A lone tryptophan sits among phenylalanines on one helix of the target site, beside a long loop rich in nonpolar side chains. The target is a tetratricopeptide repeat protein from Planctomycetota, possibly a single domain of it, and the binder is a three-helix minibinder of 66 residues. All structures and binding outcomes here are computed, not measured.

Target: MKTETKNRFLNSITLPNYEFIITAPEFKKEGEEFTIWFFEGILEKNPNYVDCLLYLGNAYTTHGMYEKGLSVDQKLSRLRPNDPLVHYNLACSYALLKNIDAAFEVLEKAIALGYKDIYHLERDKDLAYLREDVRYQKLIEKIKKR

Starting binder: MSKAEEILREIANNPDLTKAEFRRKRKAFFDIAEEAGVSDEEKEDMIFALYQVAKSVYLRRLRRRR

A model of the two together, with the target as the first chain:
């Protein structure tokens, strides 16, 4: 996540309490729906804009729209083929849709590209369907040896 | 670029902004960026600022309805 401290356009806004409103947890679902609407609108004219695709993919997934999340993550893997986080997120999308074979394939690719946050990987709810497969323990051992 | 910041303030100060009005202001906002030839990094900052301001207005409207 980028630090929010030095966006000059946000710093030009003098209205108080924007942080309070934007972090209103009682509207979490509505906020996610807004995020989807906003970034879909940006992508209409800029369909390959990676930062917007990243925000949109996360919003689809947290809102439970797993097929759309997968579609975005597949596109990101073509646009940024050497980014380990992109392949990790793609693995999460496959796992959420119970495509276990594809999830392990791209998760191994993320590790080969340098993904190393084993603490997060072991606790990520999006990977829950992978954890009963014998390939999961082999994968964890592989990361720990590197 | 002060014109881009003014558009952000117009959005921030309009609790009843319709989607059509937002789309027109969004277009004006990014037309300024195109005319100025901003870097990809600055365009990213502009997108995020617009997102935060617009989301704030939307969520404030929802809270007001309660």
């Amino acid at each position: 996540m980028k630090t929010e401290t030095k966006n000059r356009f946000l710093n030009s806004i003098t209205l108080p309490n924007y942080e309070f409103i934007i972090t209103a947890p009682e509207f979490k679902k509505e906020g996610e729906e807004f995020t989807i609407w906003f970034f879909e609108g940006i992508l209409e004219k800029n369909p390959n804009y990676v930062d917007c695709l990243l925000y949109l993919g996360n919003a689809y997934t947290t809102h439970g729209m797993y097929e759309k999340g997968l579609s975005v993550d597949q596109k990101l893997s073509r646009l940024r083929p050497n980014d380990p986080l992109v392949h990790y997120n793609l693995a999460c999308s496959y796992a959420l849709l119970k495509n276990i074979d594809a999830a392990f394939e791209v998760l191994e690719k993320a590790i080969a590209l340098g993904y190393k946050d084993i603490y997060h990987l072991e606790r990520d709810k999006d990977l829950a369907y992978l954890r009963e497969d014998v390939r999961y323990q082999k994968l964890i051992e592989k990361i720990k040896k590197r | 670029m002060s014109k881009a910041e003014e558009i952000l303030r117009e959005i921030a100060n309009n609790p009843d902004l319709t989607k059509a009005e937002f789309r027109r202001k969004r277009k004006a906002f990014f037309d300024i960026a195109e005319e100025a030839g901003v870097s990809d990094e600055e365009k990213e900052d502009m997108i995020f600022a617009l997102y935060q301001v617009a989301k704030s207005v939307y969520l404030r409207r929802l809270r007001r309805r309660r």

The first candidate changes binder Leu59, which rests on target Ile21 and Ile22 from the third helix, to Gln. Following this substitution, the complex shows greatly impaired predicted binding. Gln59 touches target Phe20 and Ile21 but leaves Ile22, and its polar amide probably suits this greasy loop poorly. The starting design remains the running best.

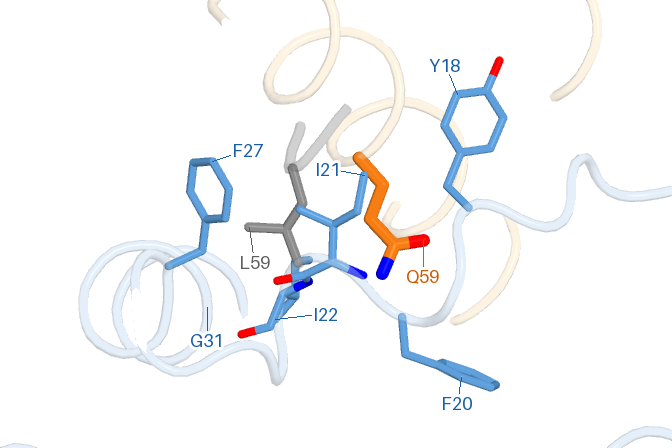
Leu59 to Gln near target Phe20, Ile21 and Ile22, with the old side chain gray, the new one orange and target residues blue. Dashes in these pictures mark polar contacts in a single prediction; the text counts only contacts that most of the models share.

Binder Gln52, lying against target Leu10 and Ile22, becomes Asp. The Asp52 variant is predicted to bind far worse and is dropped. It has no reliable placement on the target, plausibly because a charge is costly to bury between hydrocarbon side chains.

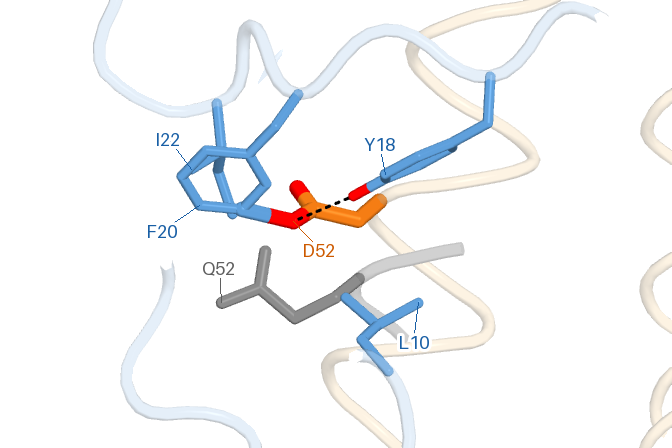
Gln52 to Asp, with target Leu10 and Ile22.

Binder Leu50 leans on target Phe38. The thing to know about Leu50 to Gln is that it sharply weakens the predicted interaction. No dependable complex emerges, suggesting that the ring needs a nonpolar partner here. Leucine stays.

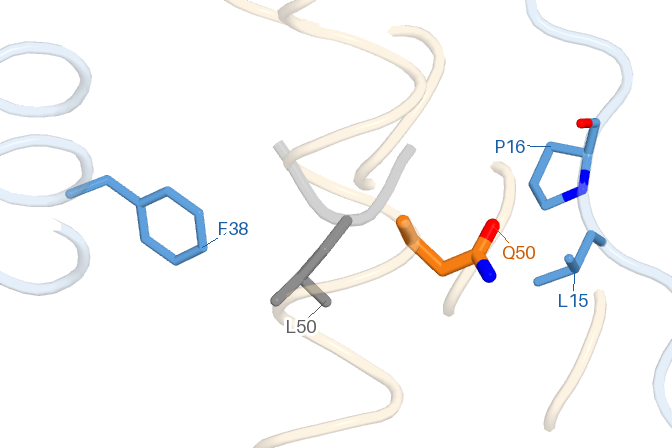
Leu50 to Gln beside target Phe38.

Next come Asp45 to Glu, Tyr51 to Gly and Arg63 to Ala together. Binder Asp45 touches target Asn7 and Phe9, Tyr51 nestles among Phe34, Phe38 and Phe39 while hydrogen-bonding to Thr35, and Arg63 meets Phe27. Following these substitutions, predicted binding is severely impaired. Glu45 keeps a backbone hydrogen bond to Asn7 but leaves Phe9, Ala63 still reaches Phe27, and Gly51 only grazes the aromatic cluster. The emptied cluster is a likely cost, though its share is not isolated. None is kept.

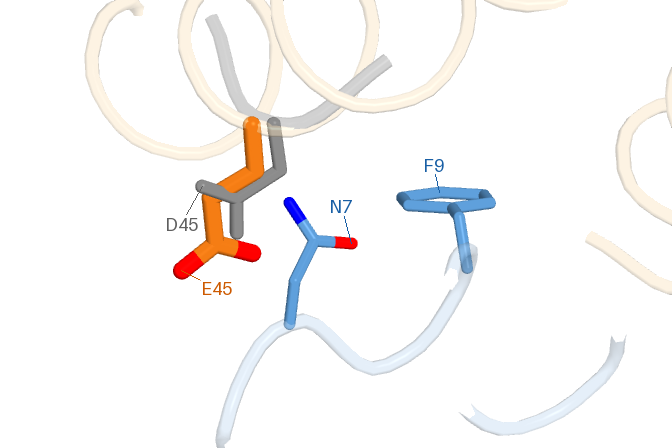
Asp45 to Glu, with target Asn7 and Phe9.

Another candidate combines Glu5 to Ile, Phe30 to Tyr and Ile47 to Tyr. These binder positions, one per helix, contact target Ser12, Ile42, and the Tyr49 and Cys52 pair, respectively. The variant is predicted to bind much worse and is discarded. Its pose is uncertain, so crowding by the tyrosines is only a guess.

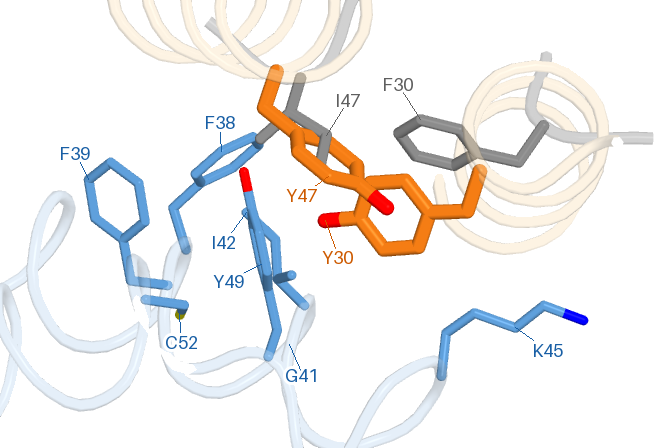
Ile47 to Tyr and Phe30 to Tyr near target Ile42, Tyr49 and Cys52.

Tyr51 to Phe removes just the hydroxyl from the binder residue that sits in the aromatic cluster and bonds to target Thr35. This substitution greatly weakens the predicted interaction, and tyrosine stays. Losing the hydrogen bond may contribute, but without a trustworthy pose the size of the drop is unexplained.

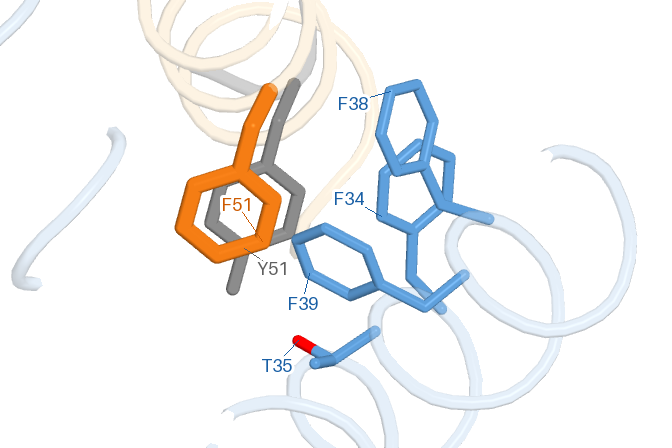
Tyr51 to Phe, laid onto the earlier design's pose, with target Phe34, Thr35, Phe38 and Phe39.

Binder Gln52, against target Leu10 and Ile22, now becomes Ile. Following this substitution, the complex shows improved predicted binding. Ile52 contacts target Leu10 and Tyr18, while binder Val53 gains target Leu15 and binder Phe48 gains target Met1. A compact hydrocarbon probably matches this patch better than an amide or a charge. This becomes the running best.

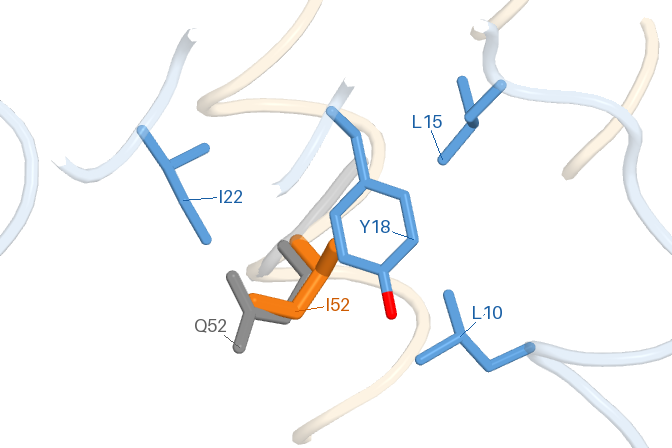
Gln52 to Ile among target Leu10, Leu15, Tyr18 and Ile22.

On that background come Arg23 to Met, Glu44 to Asp and Leu59 to Val. Binder Arg23 brushes target Trp37, Glu44 touches Met1 and the like-charged Asp51, and Leu59 covers Ile21 and Ile22. The variant is expected to bind worse and is set aside. Met23 finds no stable partner, Asp44 retains the charge conflict, and the shorter Val59 loses Ile22. Any of these could matter.

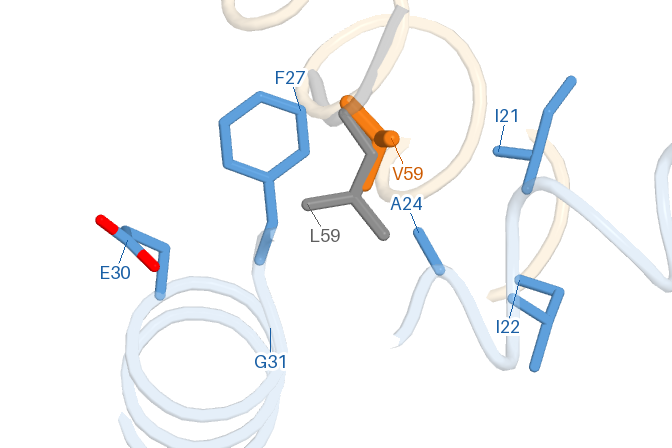
Leu59 to Val, with target Ile21 and Ile22.

Glu44 to Phe, Phe48 to Tyr and Tyr51 to Leu arrive together. Binder Glu44 lies by target Met1 and Asp51, Phe48 touches Met1, and Tyr51 occupies the aromatic cluster. The trio leaves the predicted interaction about where it was, so the running best stands. The pose shifts, Phe44 and Tyr48 both reach target Phe39 and Tyr55, and Leu51 keeps the cluster contacts without the hydrogen bond. That bond thus seems dispensable in this setting, although gains may be masking losses.

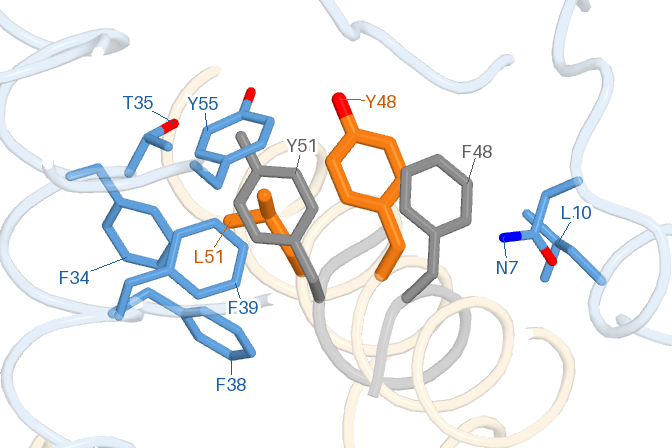
Tyr51 to Leu and Phe48 to Tyr, with target Phe34, Thr35, Phe38, Phe39 and Tyr55.

Tyr51 to Gly, now alone, removes the binder side chain lying against target Phe34, Thr35, Phe38 and Phe39. Following this substitution, predicted binding is impaired. Gly51 scarcely reaches Phe34 and Phe38, and binder Tyr58 and Leu59 slip off target Glu30 and Ile22. The cluster apparently needs filling, and glycine may also loosen the helix. Tyrosine is retained, though the contacts do not explain why phenylalanine fares worse than glycine did here, in a slightly different background.

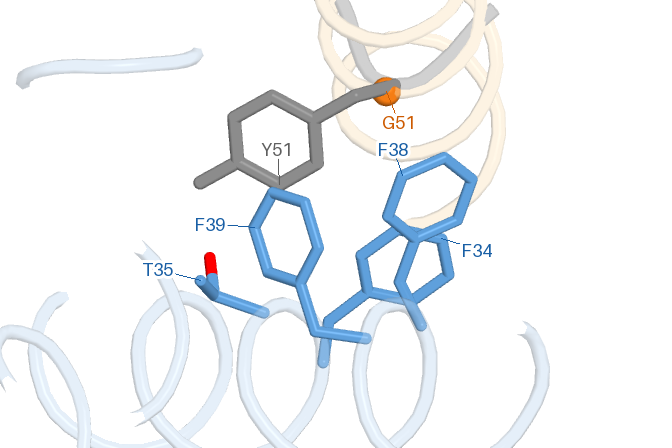
Tyr51 to Gly, with target Phe34, Thr35, Phe38 and Phe39.

The next candidate carries Ala49 to Lys, Tyr58 to Arg and Arg63 to Lys. Binder Ala49 sits against target Phe9 and Leu10, Tyr58 against Glu30 and Phe34, and Arg63 against Phe27, with a salt bridge to Glu26. The variant is predicted to bind far worse and is dropped. It yields no credible pose. A long, charged lysine in alanine's nonpolar niche is one suspect, untested alone.

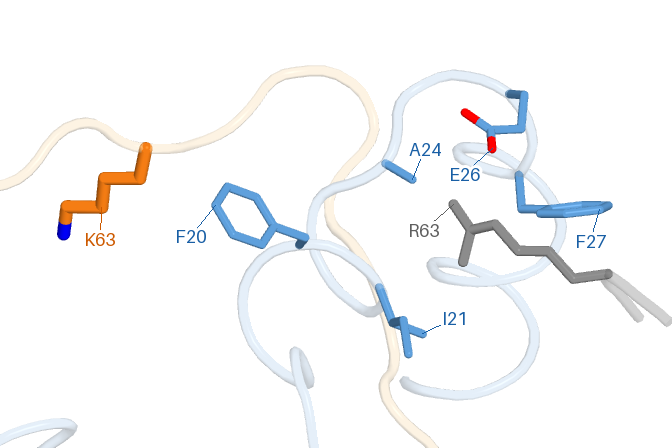
Arg63 to Lys, laid onto the earlier design's pose, near target Glu26 and Phe27.

Phe48 to Asn, Ile52 to Tyr and Leu62 to Trp alter binder residues that touch, in turn, target Met1, Leu10 with Tyr18, and Phe27 with Glu30. This combination strongly weakens the predicted interaction and is not kept. The new side chains retain those partners, and Tyr52 adds Ile22, but binder Ile47, Lys55 and Tyr58 lose contacts to target Cys52, Thr35 and Glu30. The larger rings may unseat the helix.

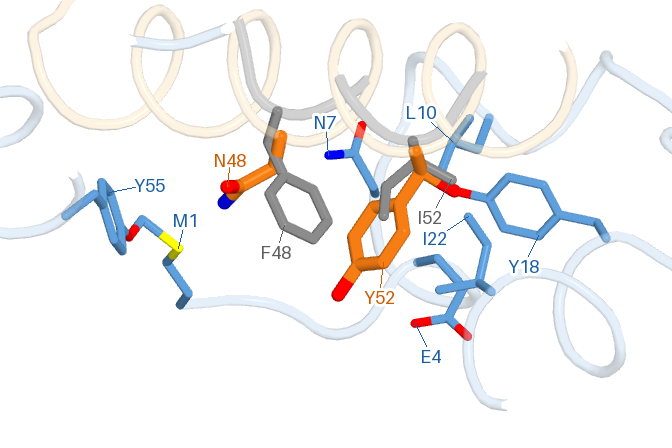
Ile52 to Tyr and Phe48 to Asn, with target Met1, Leu10, Tyr18 and Ile22.

Phe48 to Asn is then tried alone, at the binder position touching target Met1. Following it, the complex shows impaired predicted binding, though less so than with the trio. Asn48 still meets Met1, but binder Ile47 loses target Cys52 and Ala49 loses Phe9. A small polar residue probably supports the neighboring packing less well. Phenylalanine stays.

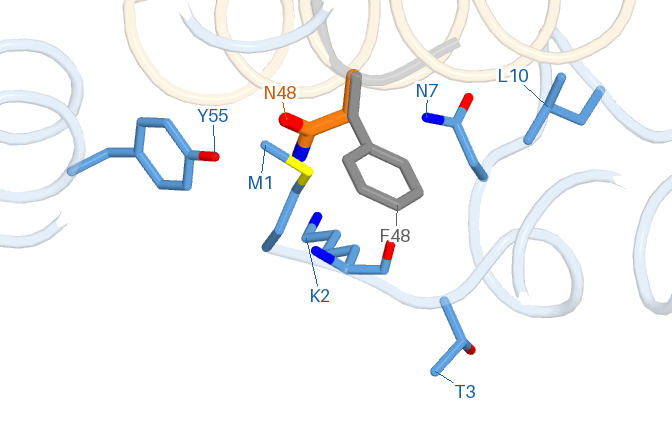
Phe48 to Asn near target Met1 and Leu10.

Glu5 to Asn and Leu8 to Phe, in the first helix, accompany Leu62 to Val. Binder Glu5 touches target Ser12, Leu8 touches Phe9 and Ile13, and Leu62 touches Phe27 and Glu30. The variant is predicted to bind worse and is set aside. Asn5 hydrogen-bonds to Ser12, Phe8 adds Leu15 and Val62 keeps its partners, yet binder Asp45 loses its hold on target Asn7 and Phe9. Local gains may come at the expense of the third helix.

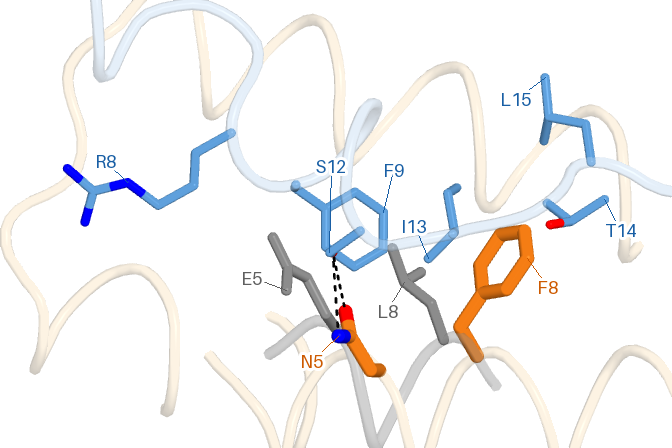
Leu8 to Phe and Glu5 to Asn, with target Phe9, Ser12, Ile13 and Leu15.

Met1 to Ile, Arg26 to Tyr and Arg66 to Lys come next. Binder Met1 contacts target Phe9, Arg26 skims Gly41 and Ile42, and Arg66 lies on Phe27. The thing to know about this set is that it greatly weakens the predicted interaction. The substituted positions keep the same partners, so their contacts explain little. Elsewhere, the salt bridge from binder Glu42 to target Arg8 disappears, as does the contact of binder Leu59 with target Ile22. The running best holds.

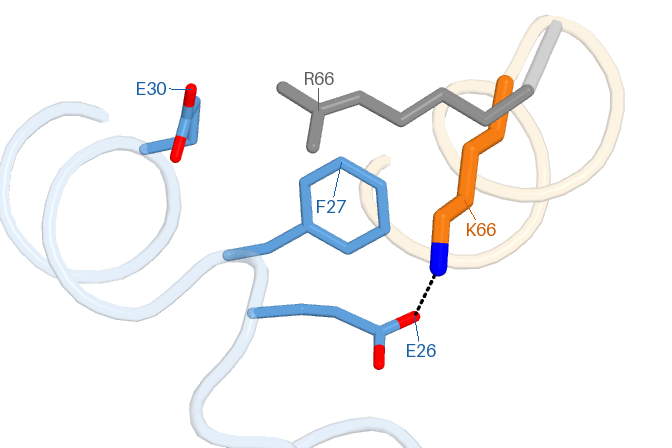
Arg66 to Lys beside target Glu26 and Phe27.

Another candidate joins Arg26 to Gln, Glu44 to Leu and Phe48 to Leu. Binder Arg26 hardly meets target Gly41 and Ile42, Glu44 lies by Met1 and Asp51, and Phe48 touches Met1. Following these substitutions, the complex shows improved predicted binding, and all are kept. Gln26 hydrogen-bonds to the backbone of target Phe38 and settles against Gly41 and Ile42. Leu44 touches Asp51 without charge repulsion, and Leu48 reaches Phe39 and Tyr55. Each is a plausible gain, but none can be credited separately.

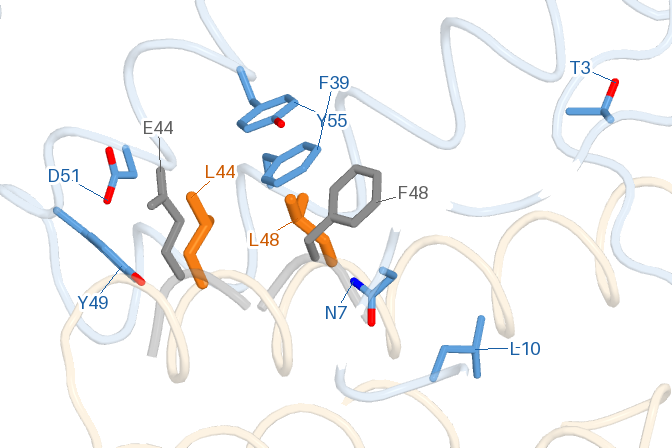
Phe48 to Leu and Glu44 to Leu, with target Phe39, Asp51 and Tyr55.

This is the best design overall, carrying Gln26, Leu44, Leu48 and Ile52. Its interface is confidently modelled, and its predicted binding is far better than that of the start.

Final binder: MSKAEEILREIANNPDLTKAEFRRKQKAFFDIAEEAGVSDEEKLDMILALYIVAKSVYLRRLRRRR

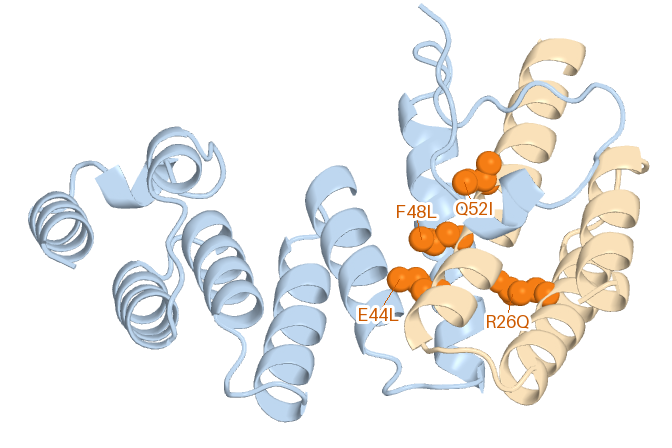
The final complex, with the target pale blue, the binder pale orange and side chains that differ from the start as orange spheres.

The predictions favor a largely nonpolar face on the binder's third helix: isoleucine at 52 against target Leu10, Phe20 and Ile22, leucine at 50 on Phe38, and leucine at 59 on Ile21 and Ile22. Position 51 needs to fill the cluster of target Phe34, Phe38 and Phe39. Tyrosine, which also bonds to Thr35, is the best supported choice, with leucine tolerated in one combination.

As a group, the predictions also favor a hydrophobic residue at binder 48 toward target Phe39 and Tyr55, an uncharged one at 44 beside Asp51, and glutamine at 26 reaching the Phe38 backbone. Salt bridges sit at the rim of the final model, from binder Arg63 and Arg66 to target Glu26 and from Asp31 to Lys45. The predictions argue against aspartate at binder 52, glutamine at 50 or 59, asparagine at 48, and glycine or phenylalanine at 51. They also advise caution with larger side chains that add local contacts while their neighbors lose hold of the target.